Tuning a helical minibinder against a Leeuwenhoekiella STAS/SEC14 domain protein

The starting design was a 70-residue minibinder that laid two helices across a mostly helical, hydrophobic face of its target, a STAS/SEC14 domain-containing protein from Leeuwenhoekiella. Nobody measured binding here; all structures and outcomes are computed predictions.

Target sequence: MLLDFSLSENSIGYIVEGTMDYKAVQELKGAILKKLEKHDSINLYLEDNNIDRFTLDAVFIAGIFPMQHKNQLNKIAMVTNRKWIHMIANFNKAVIGKDMRNFTTDRRTEAIAWIASD

Starting binder: HLSPLVKEVIRLSIKLLKEIKEYAKEKREEAGGDEDALEELREEVAFMLFMIVFNLLLAITQMIKEELAQ

Co-folded model of the target and the binder:
């Protein structure tokens, strides 16, 4: 589900619920590419709202797409209460060197404020 | 002759693999035979393993490009 950040035109929010599948990741990918037509780089707010399934094509896209646009992604907020998602985010942060931060859902307002700050 | 990037990705991957092992042990104990929970765990682990392999391949590709540019 796409979120509108009215305070930051160069930011995109997305909430994944239930199944992280091809349709969900293509929706997010399309929104990112559209914003990149108007902005040199963007910020991402990504939230896990009880993801219980993943399709292989979604996982593949989720791994490759950020690397293809590495220099066009600025701040990335990962909002989840799931330990395994924090583990992935920490690994990616350490490998890529991006400004990526983990937040629990009770700190959602802090994540939004950080994404909107510039 | 391994680049510093490849060495660092290997180190981080080993650390993540250890964390995956402990996470999986904990989640299997919590699942108590619940097949839906076990299936979710399998998918989570698969995603984490894919991320390790993907980042290792990128680091190796970068090392090869740097060697050929010499």

On binder helix 1, Leu12, Leu16 and Tyr23 followed the target surface from Val95 and Phe91 to Met87 and Lys83. On helix 2, Phe47 and Met48 met target Trp84 and Ile88, while Phe50, Phe54 and Leu58 lined the target stretch from Val59 to Met67. Binder Glu26, Glu40 and Glu43 added salt bridges. Each trial was made from, and compared with, the best design so far, called the template.

Trial 1 combined E19I and E44Y, for a predicted loss. Binder Glu19 had only grazed target Met87, but Glu44 had hydrogen-bonded to target Trp84, an arrangement a bulky tyrosine may not reproduce. The variant could not be placed reliably, so its contacts are unknown.

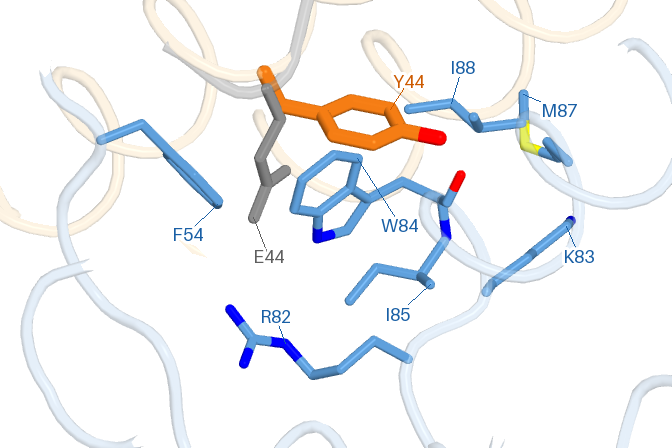
E44Y laid onto the template's pose near target Arg82, Lys83 and Trp84, with the old side chain gray, the new one orange and target residues blue. In every panel, a dashed line is a polar contact in that particular model; the description keeps to bonds found in a majority of the models.

In trial 2, L16Y with M48I came out behind in the prediction. Binder Leu16 had covered target Met87 and Phe91, and Met48 had lain against target Trp84, Met87 and Ile88. No trustworthy complex emerged. Either a hydroxyl or a stiffer, branched side chain might fit this greasy patch poorly.

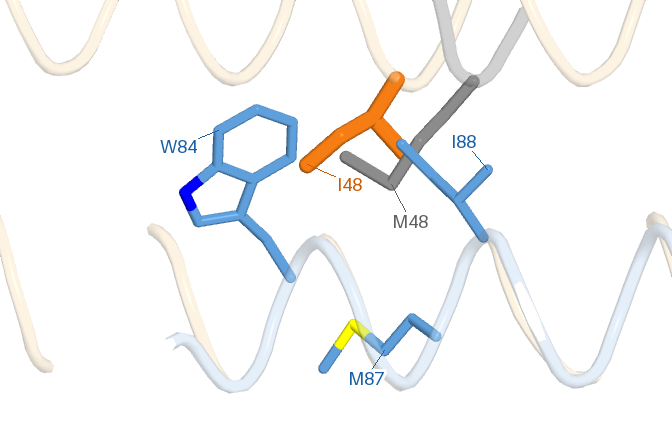
M48I beside target Trp84, Met87 and Ile88.

E44Q and I52K, in trial 3, were computed to be unfavorable. Glutamine could in principle keep the hydrogen bond from binder Glu44 to target Trp84, while lysine put a charge where Ile52 had brushed target Phe91. With the binding geometry uncertain, neither could be singled out.

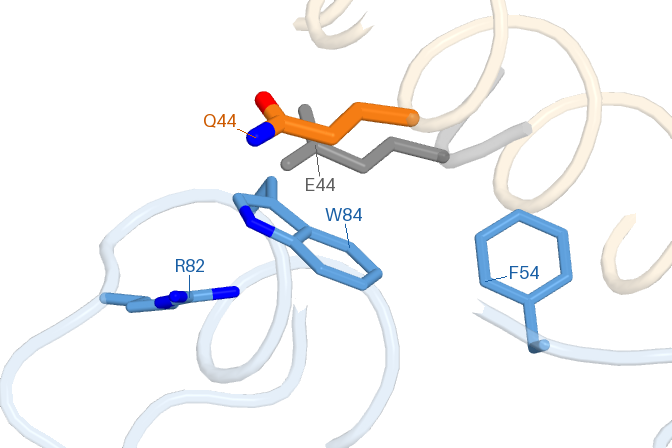
E44Q with target Phe54, Arg82 and Trp84.

Trial 4 paired S13L with F47I, and predicted affinity fell. Binder Ser13 had hardly reached target Phe91, whereas Phe47 had nestled among target Met20, Phe54, Val59, Trp84 and Ile88. Isoleucine may be too short to span that pocket, though there was no dependable structure to check.

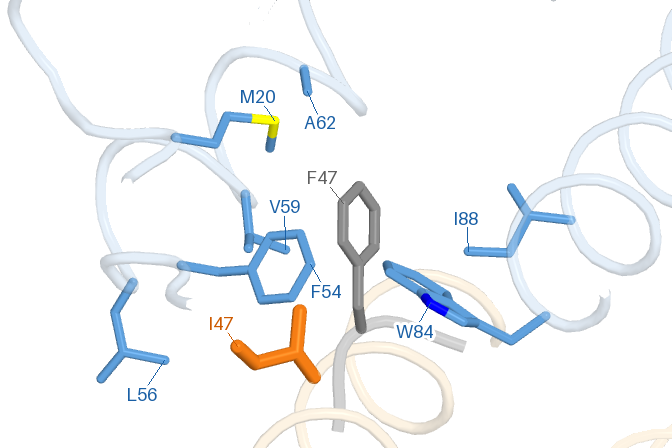
F47I overlaid on the template's pose among target Met20, Phe54, Val59, Trp84 and Ile88.

With L12I and E43R in trial 5, the modelled interface deteriorated. Binder Leu12 had rested on target Phe91, Ala94 and Val95, and Glu43 had formed a salt bridge with target Arg53. Repulsion between arginines is a plausible cause, but the variant's placement was unresolved.

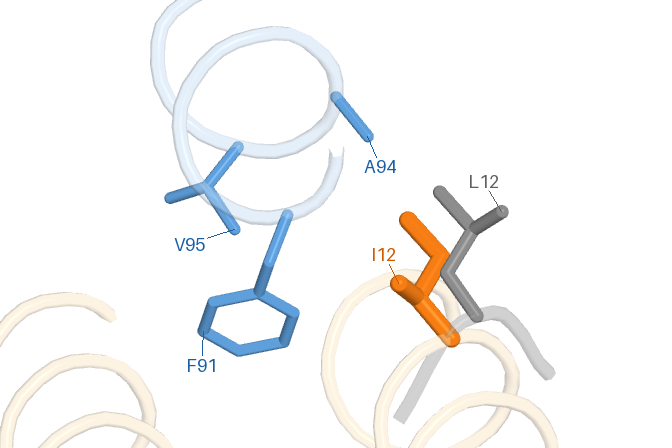
L12I next to target Phe91, Ala94 and Val95.

Trial 6, F47A plus M51A, gave a predicted loss. The alanines removed the binder's ring from beside target Trp84 and a methionine that had skimmed target Ile88, Phe91 and Asn92. Shedding so much nonpolar surface may explain why no convincing binding mode remained.

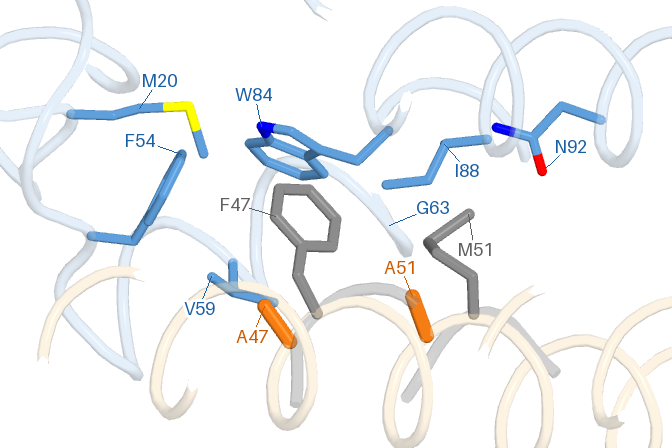
F47A and M51A superimposed on the template's pose near target Val59, Trp84, Ile88 and Asn92.

Trial 7 introduced L12F and N55I, which came out behind in the prediction. Binder Leu12 and Asn55 had both touched target Phe91, one from each helix. The variant had no well-defined orientation, and added hydrophobicity was evidently not enough around that ring.

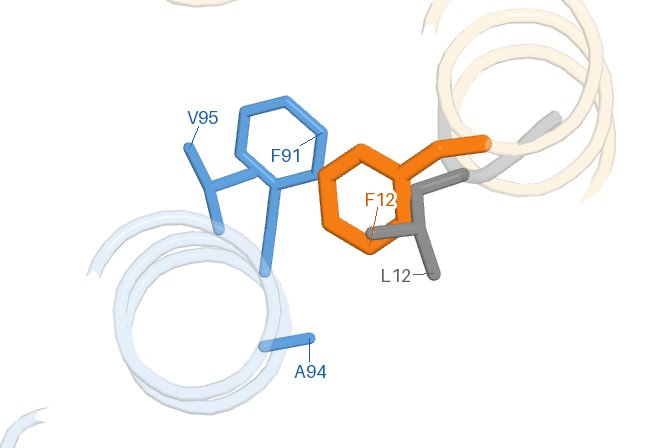
L12F laid onto the template's pose by target Phe91, Ala94 and Val95.

S13Y alone, in trial 8, was computed to be unfavorable. Binder Ser13 had made only marginal contact with target Phe91, and the tyrosine variant could not be positioned with confidence. The site may lack room for a ring, but the contacts do not settle it.

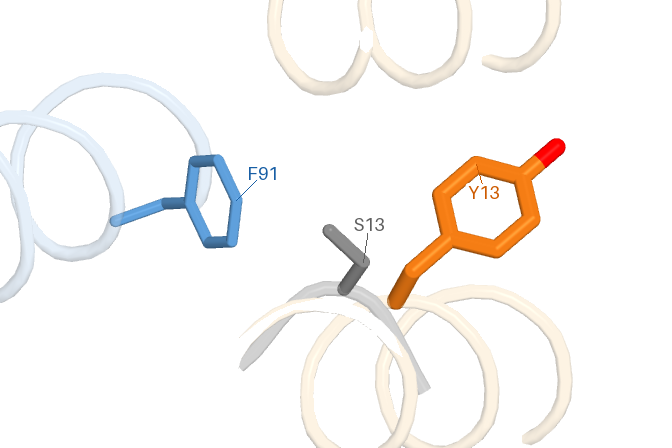
S13Y near target Phe91.

For I52R with F54D in trial 9, predicted affinity fell. Binder Ile52 had sat at the edge of target Phe91, and binder Phe54 had pressed against target Gly63 and Ile64. Burying charge on either surface would probably be costly, although no reliable model was available to show it.

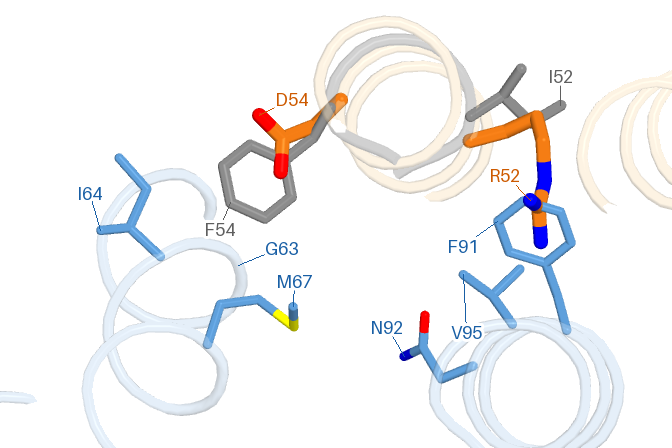
F54D and I52R overlaid on the template's pose with target Gly63, Ile64, Met67 and Phe91.

Trial 10 made the single mutation F54A, for a large predicted gain. The binder's ring had faced target Gly63 and Ile64, whereas the alanine touched target Phe60. Binder Met51 now settled against target Ile88 and Phe91, and Leu58 reached target Ile64. The ring had probably been propping the helices apart, and a small nonpolar residue let its neighbors close in. This variant replaced the starting design as the template.

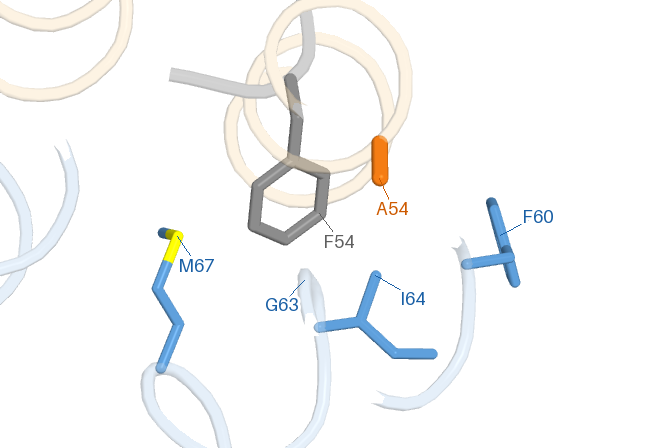
F54A facing target Phe60, Gly63, Ile64 and Met67.

In trial 11, E19D and I52E came out far behind in the prediction. Binder Glu19 and Ile52 had only glancing contacts, with target Met87 and Phe91 respectively, which hardly explain so large a drop. The variant found no credible fit. Every charged replacement at position 52 had now lost, though always alongside another mutation.

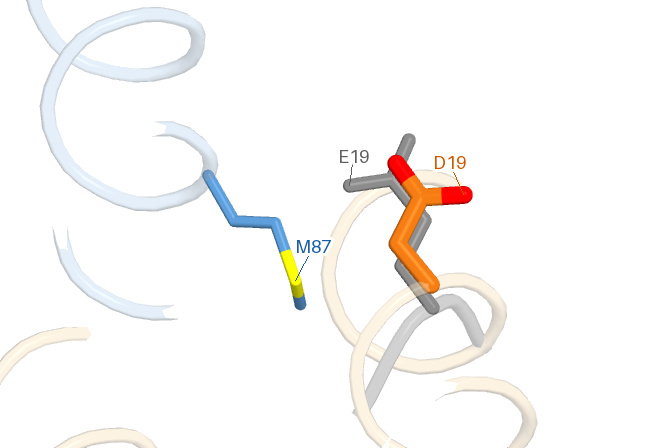
E19D beside target Met87.

Trial 12 combined F50V and N55Q, and predicted affinity fell sharply. Binder Val50 kept the phenylalanine's contacts with target Val59 and Phe60 but lost Leu56. Binder Gln55 stayed on target Phe91 and added hydrogen bonds to target Asn92 and the Gly63 backbone. Buried polar groups must give up water, so those bonds may not have repaid their cost.

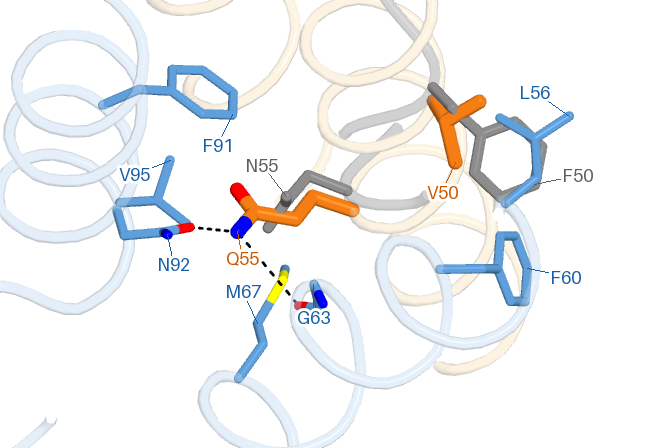
N55Q and F50V among target Leu56, Phe60, Gly63, Phe91 and Asn92.

S13D with F47Y, trial 13, was computed to be strongly unfavorable. Aspartate brought a charge near target Phe91, and tyrosine added a hydroxyl to a ring already enclosed by target Met20, Phe54, Val59, Trp84 and Ile88. Either could be responsible, and the complex was too uncertain to interpret.

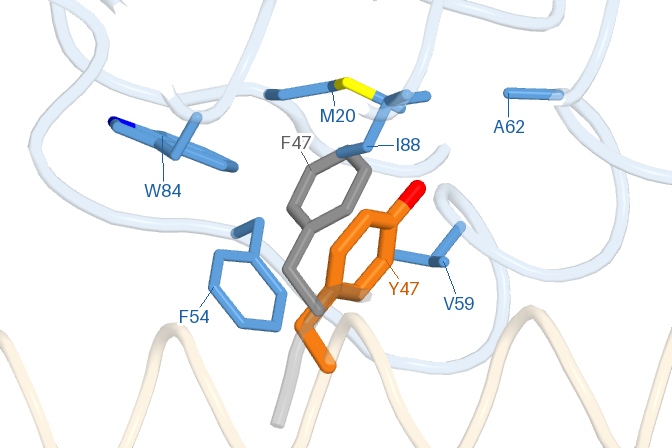
F47Y superimposed on the template's pose amid target Met20, Phe54, Val59 and Trp84.

Trial 14 tested F47N by itself and produced a large predicted loss. Without the ring between target Val59 and Trp84, the binder no longer docked convincingly. Asparagine is probably too short to replace that packing or to reach a useful polar partner.

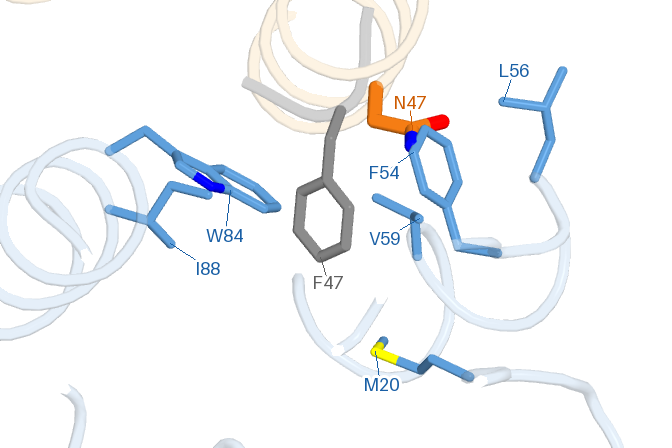
F47N laid onto the template's pose near target Phe54, Val59, Trp84 and Ile88.

With L16F and F50T in trial 15, the modelled interface improved. Binder Phe16 retained the leucine's contacts with target Met87 and Phe91 and extended to Ile88. Binder Thr50 gave up target Leu56 but held Val59 and Phe60. Nearby, binder Met51 shifted from target Phe91 to Val59, Ile52 gained target Phe91, Ala54 gained target Gly63, and Met48 lost target Met87. Both the broader ring at 16 and the reduced bulk at 50 may have helped, and both were carried into the template.

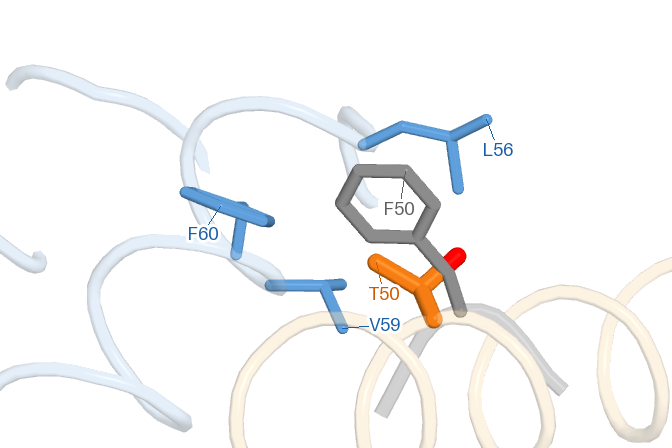
F50T alongside target Leu56, Val59 and Phe60.

Trial 16, F47Q plus L58H, left predicted affinity about level. Binder Gln47 lost target Met20 and Ile88, but remained against target Phe54, Val59 and Trp84 and hydrogen-bonded to the Phe54 backbone. Binder His58 kept target Met67 and Gln68 while losing Ile64. Glutamine is one carbon longer than asparagine, which may have allowed that compensating bond, although His58 could also have offset a loss. The template was unchanged.

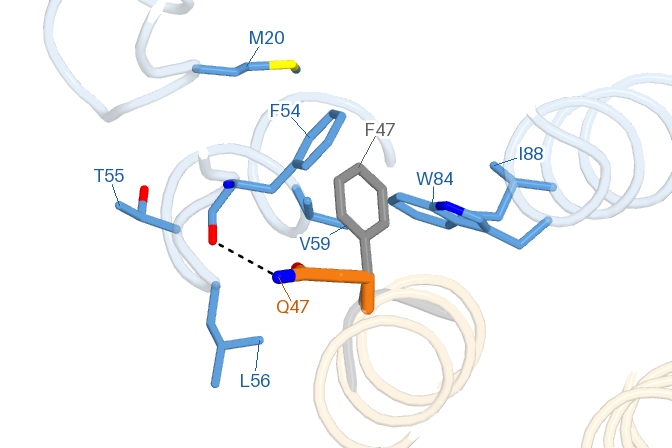
F47Q with target Met20, Phe54, Val59, Trp84 and Ile88.

M51V and L58Y came out ahead in the prediction in trial 17. Binder Met51 had touched target Val59, Ala62, Gly63 and Ile88; valine kept the last two and added Phe91. Binder Tyr58 lay against target Met67 and Gln68, without the leucine's contact to Ile64. Elsewhere, binder Asn55 gained a hydrogen bond to the target Gly63 backbone, Met48 regained target Met87, Phe47 exchanged target Met20 for Leu56, and Glu44 lost its hydrogen bond to target Trp84. A compact valine may suit the shallow surface at the glycine, and tyrosine the partly polar edge, but their effects were not separated. The pair joined the template.

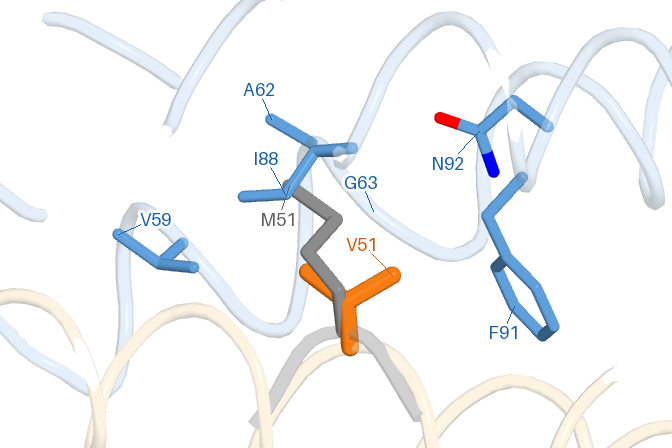
M51V among target Val59, Ala62, Gly63, Ile88 and Phe91.

Trial 18 made F16K, a predicted loss. Binder Lys16 still leaned on target Phe91 and hydrogen-bonded to the Met87 backbone, but the ring's packing against target Met87 and Ile88 was gone, as was the contact from binder Tyr23 to target Lys83. Binder Glu44 recovered its bond to target Trp84, yet the new polar contacts apparently could not replace nonpolar coverage.

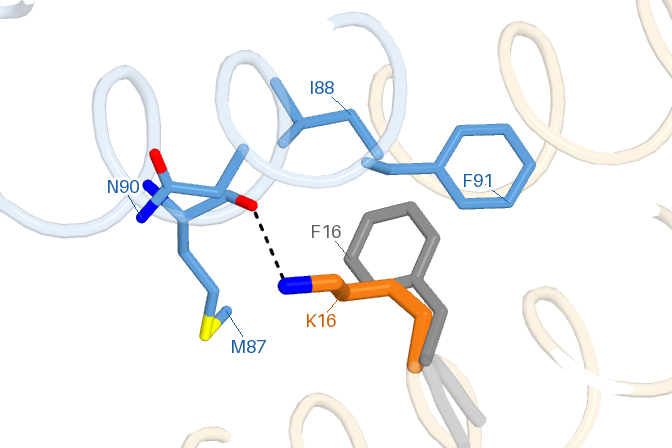
F16K beside target Met87, Ile88, Asn90 and Phe91.

In trial 19, E19Y and I20Y made the modelled interface deteriorate badly. Both binder positions had only skirted target Met87; Tyr19 still did, while Tyr20 made fuller contact. Binder Met48 lost that same methionine, and Phe47 traded target Leu56 for Met20 and Ile88. Crowding by the two rings is possible, but these shifts do not explain the size of the drop.

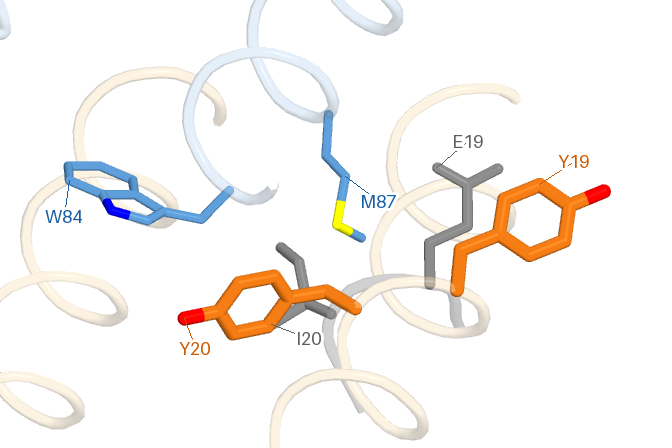
I20Y and E19Y near target Trp84 and Met87.

The best design overall was the template from trial 17, which carried L16F, F50T, M51V, F54A and L58Y. It came out far ahead of the start in the prediction, with a confidently modelled interface.

Final binder: HLSPLVKEVIRLSIKFLKEIKEYAKEKREEAGGDEDALEELREEVAFMLTVIVANLLYAITQMIKEELAQ

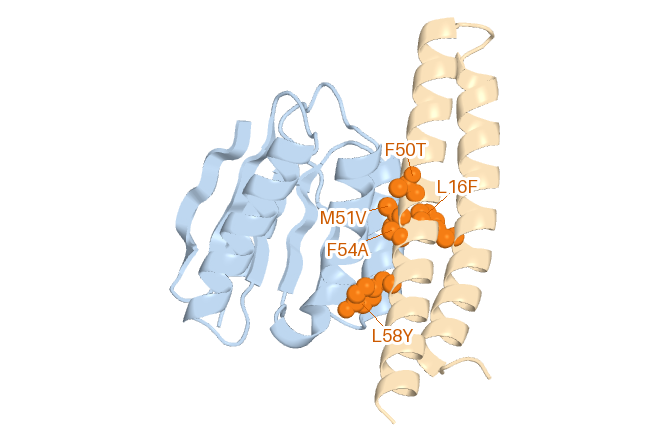
The whole final complex, with the target pale blue, the binder pale orange and side chains that differ from the start as orange spheres.

The predictions favor nonpolar coverage of target Met87, Ile88 and Phe91, supplied here by binder Leu12, Phe16, Met48 and Val51 and flanked by Tyr23. At binder position 16, phenylalanine did better than lysine. The pocket between target Val59 and Trp84 suited binder Phe47, and glutamine was the only replacement that held level, in a paired trial.

Along the target helix from Val59 to Gln68, the predictions favor a close approach. The clearest preference was for a small nonpolar residue at binder position 54. Compact Thr50 and Val51, and Tyr58 against target Met67 and Gln68, have support only from paired mutations. Binder Asn55 supplied a hydrogen bond to the target backbone there.

The predictions argue against a bulky ring at binder position 54, asparagine at 47 and tyrosine at 13. Less certainly, they also disfavor charge at 52, tyrosines at 19 and 20 together, and a positive residue facing target Arg53. On this surface, they favor side chains sized to let both helices lie close over added bulk or extra hydrogen bonds.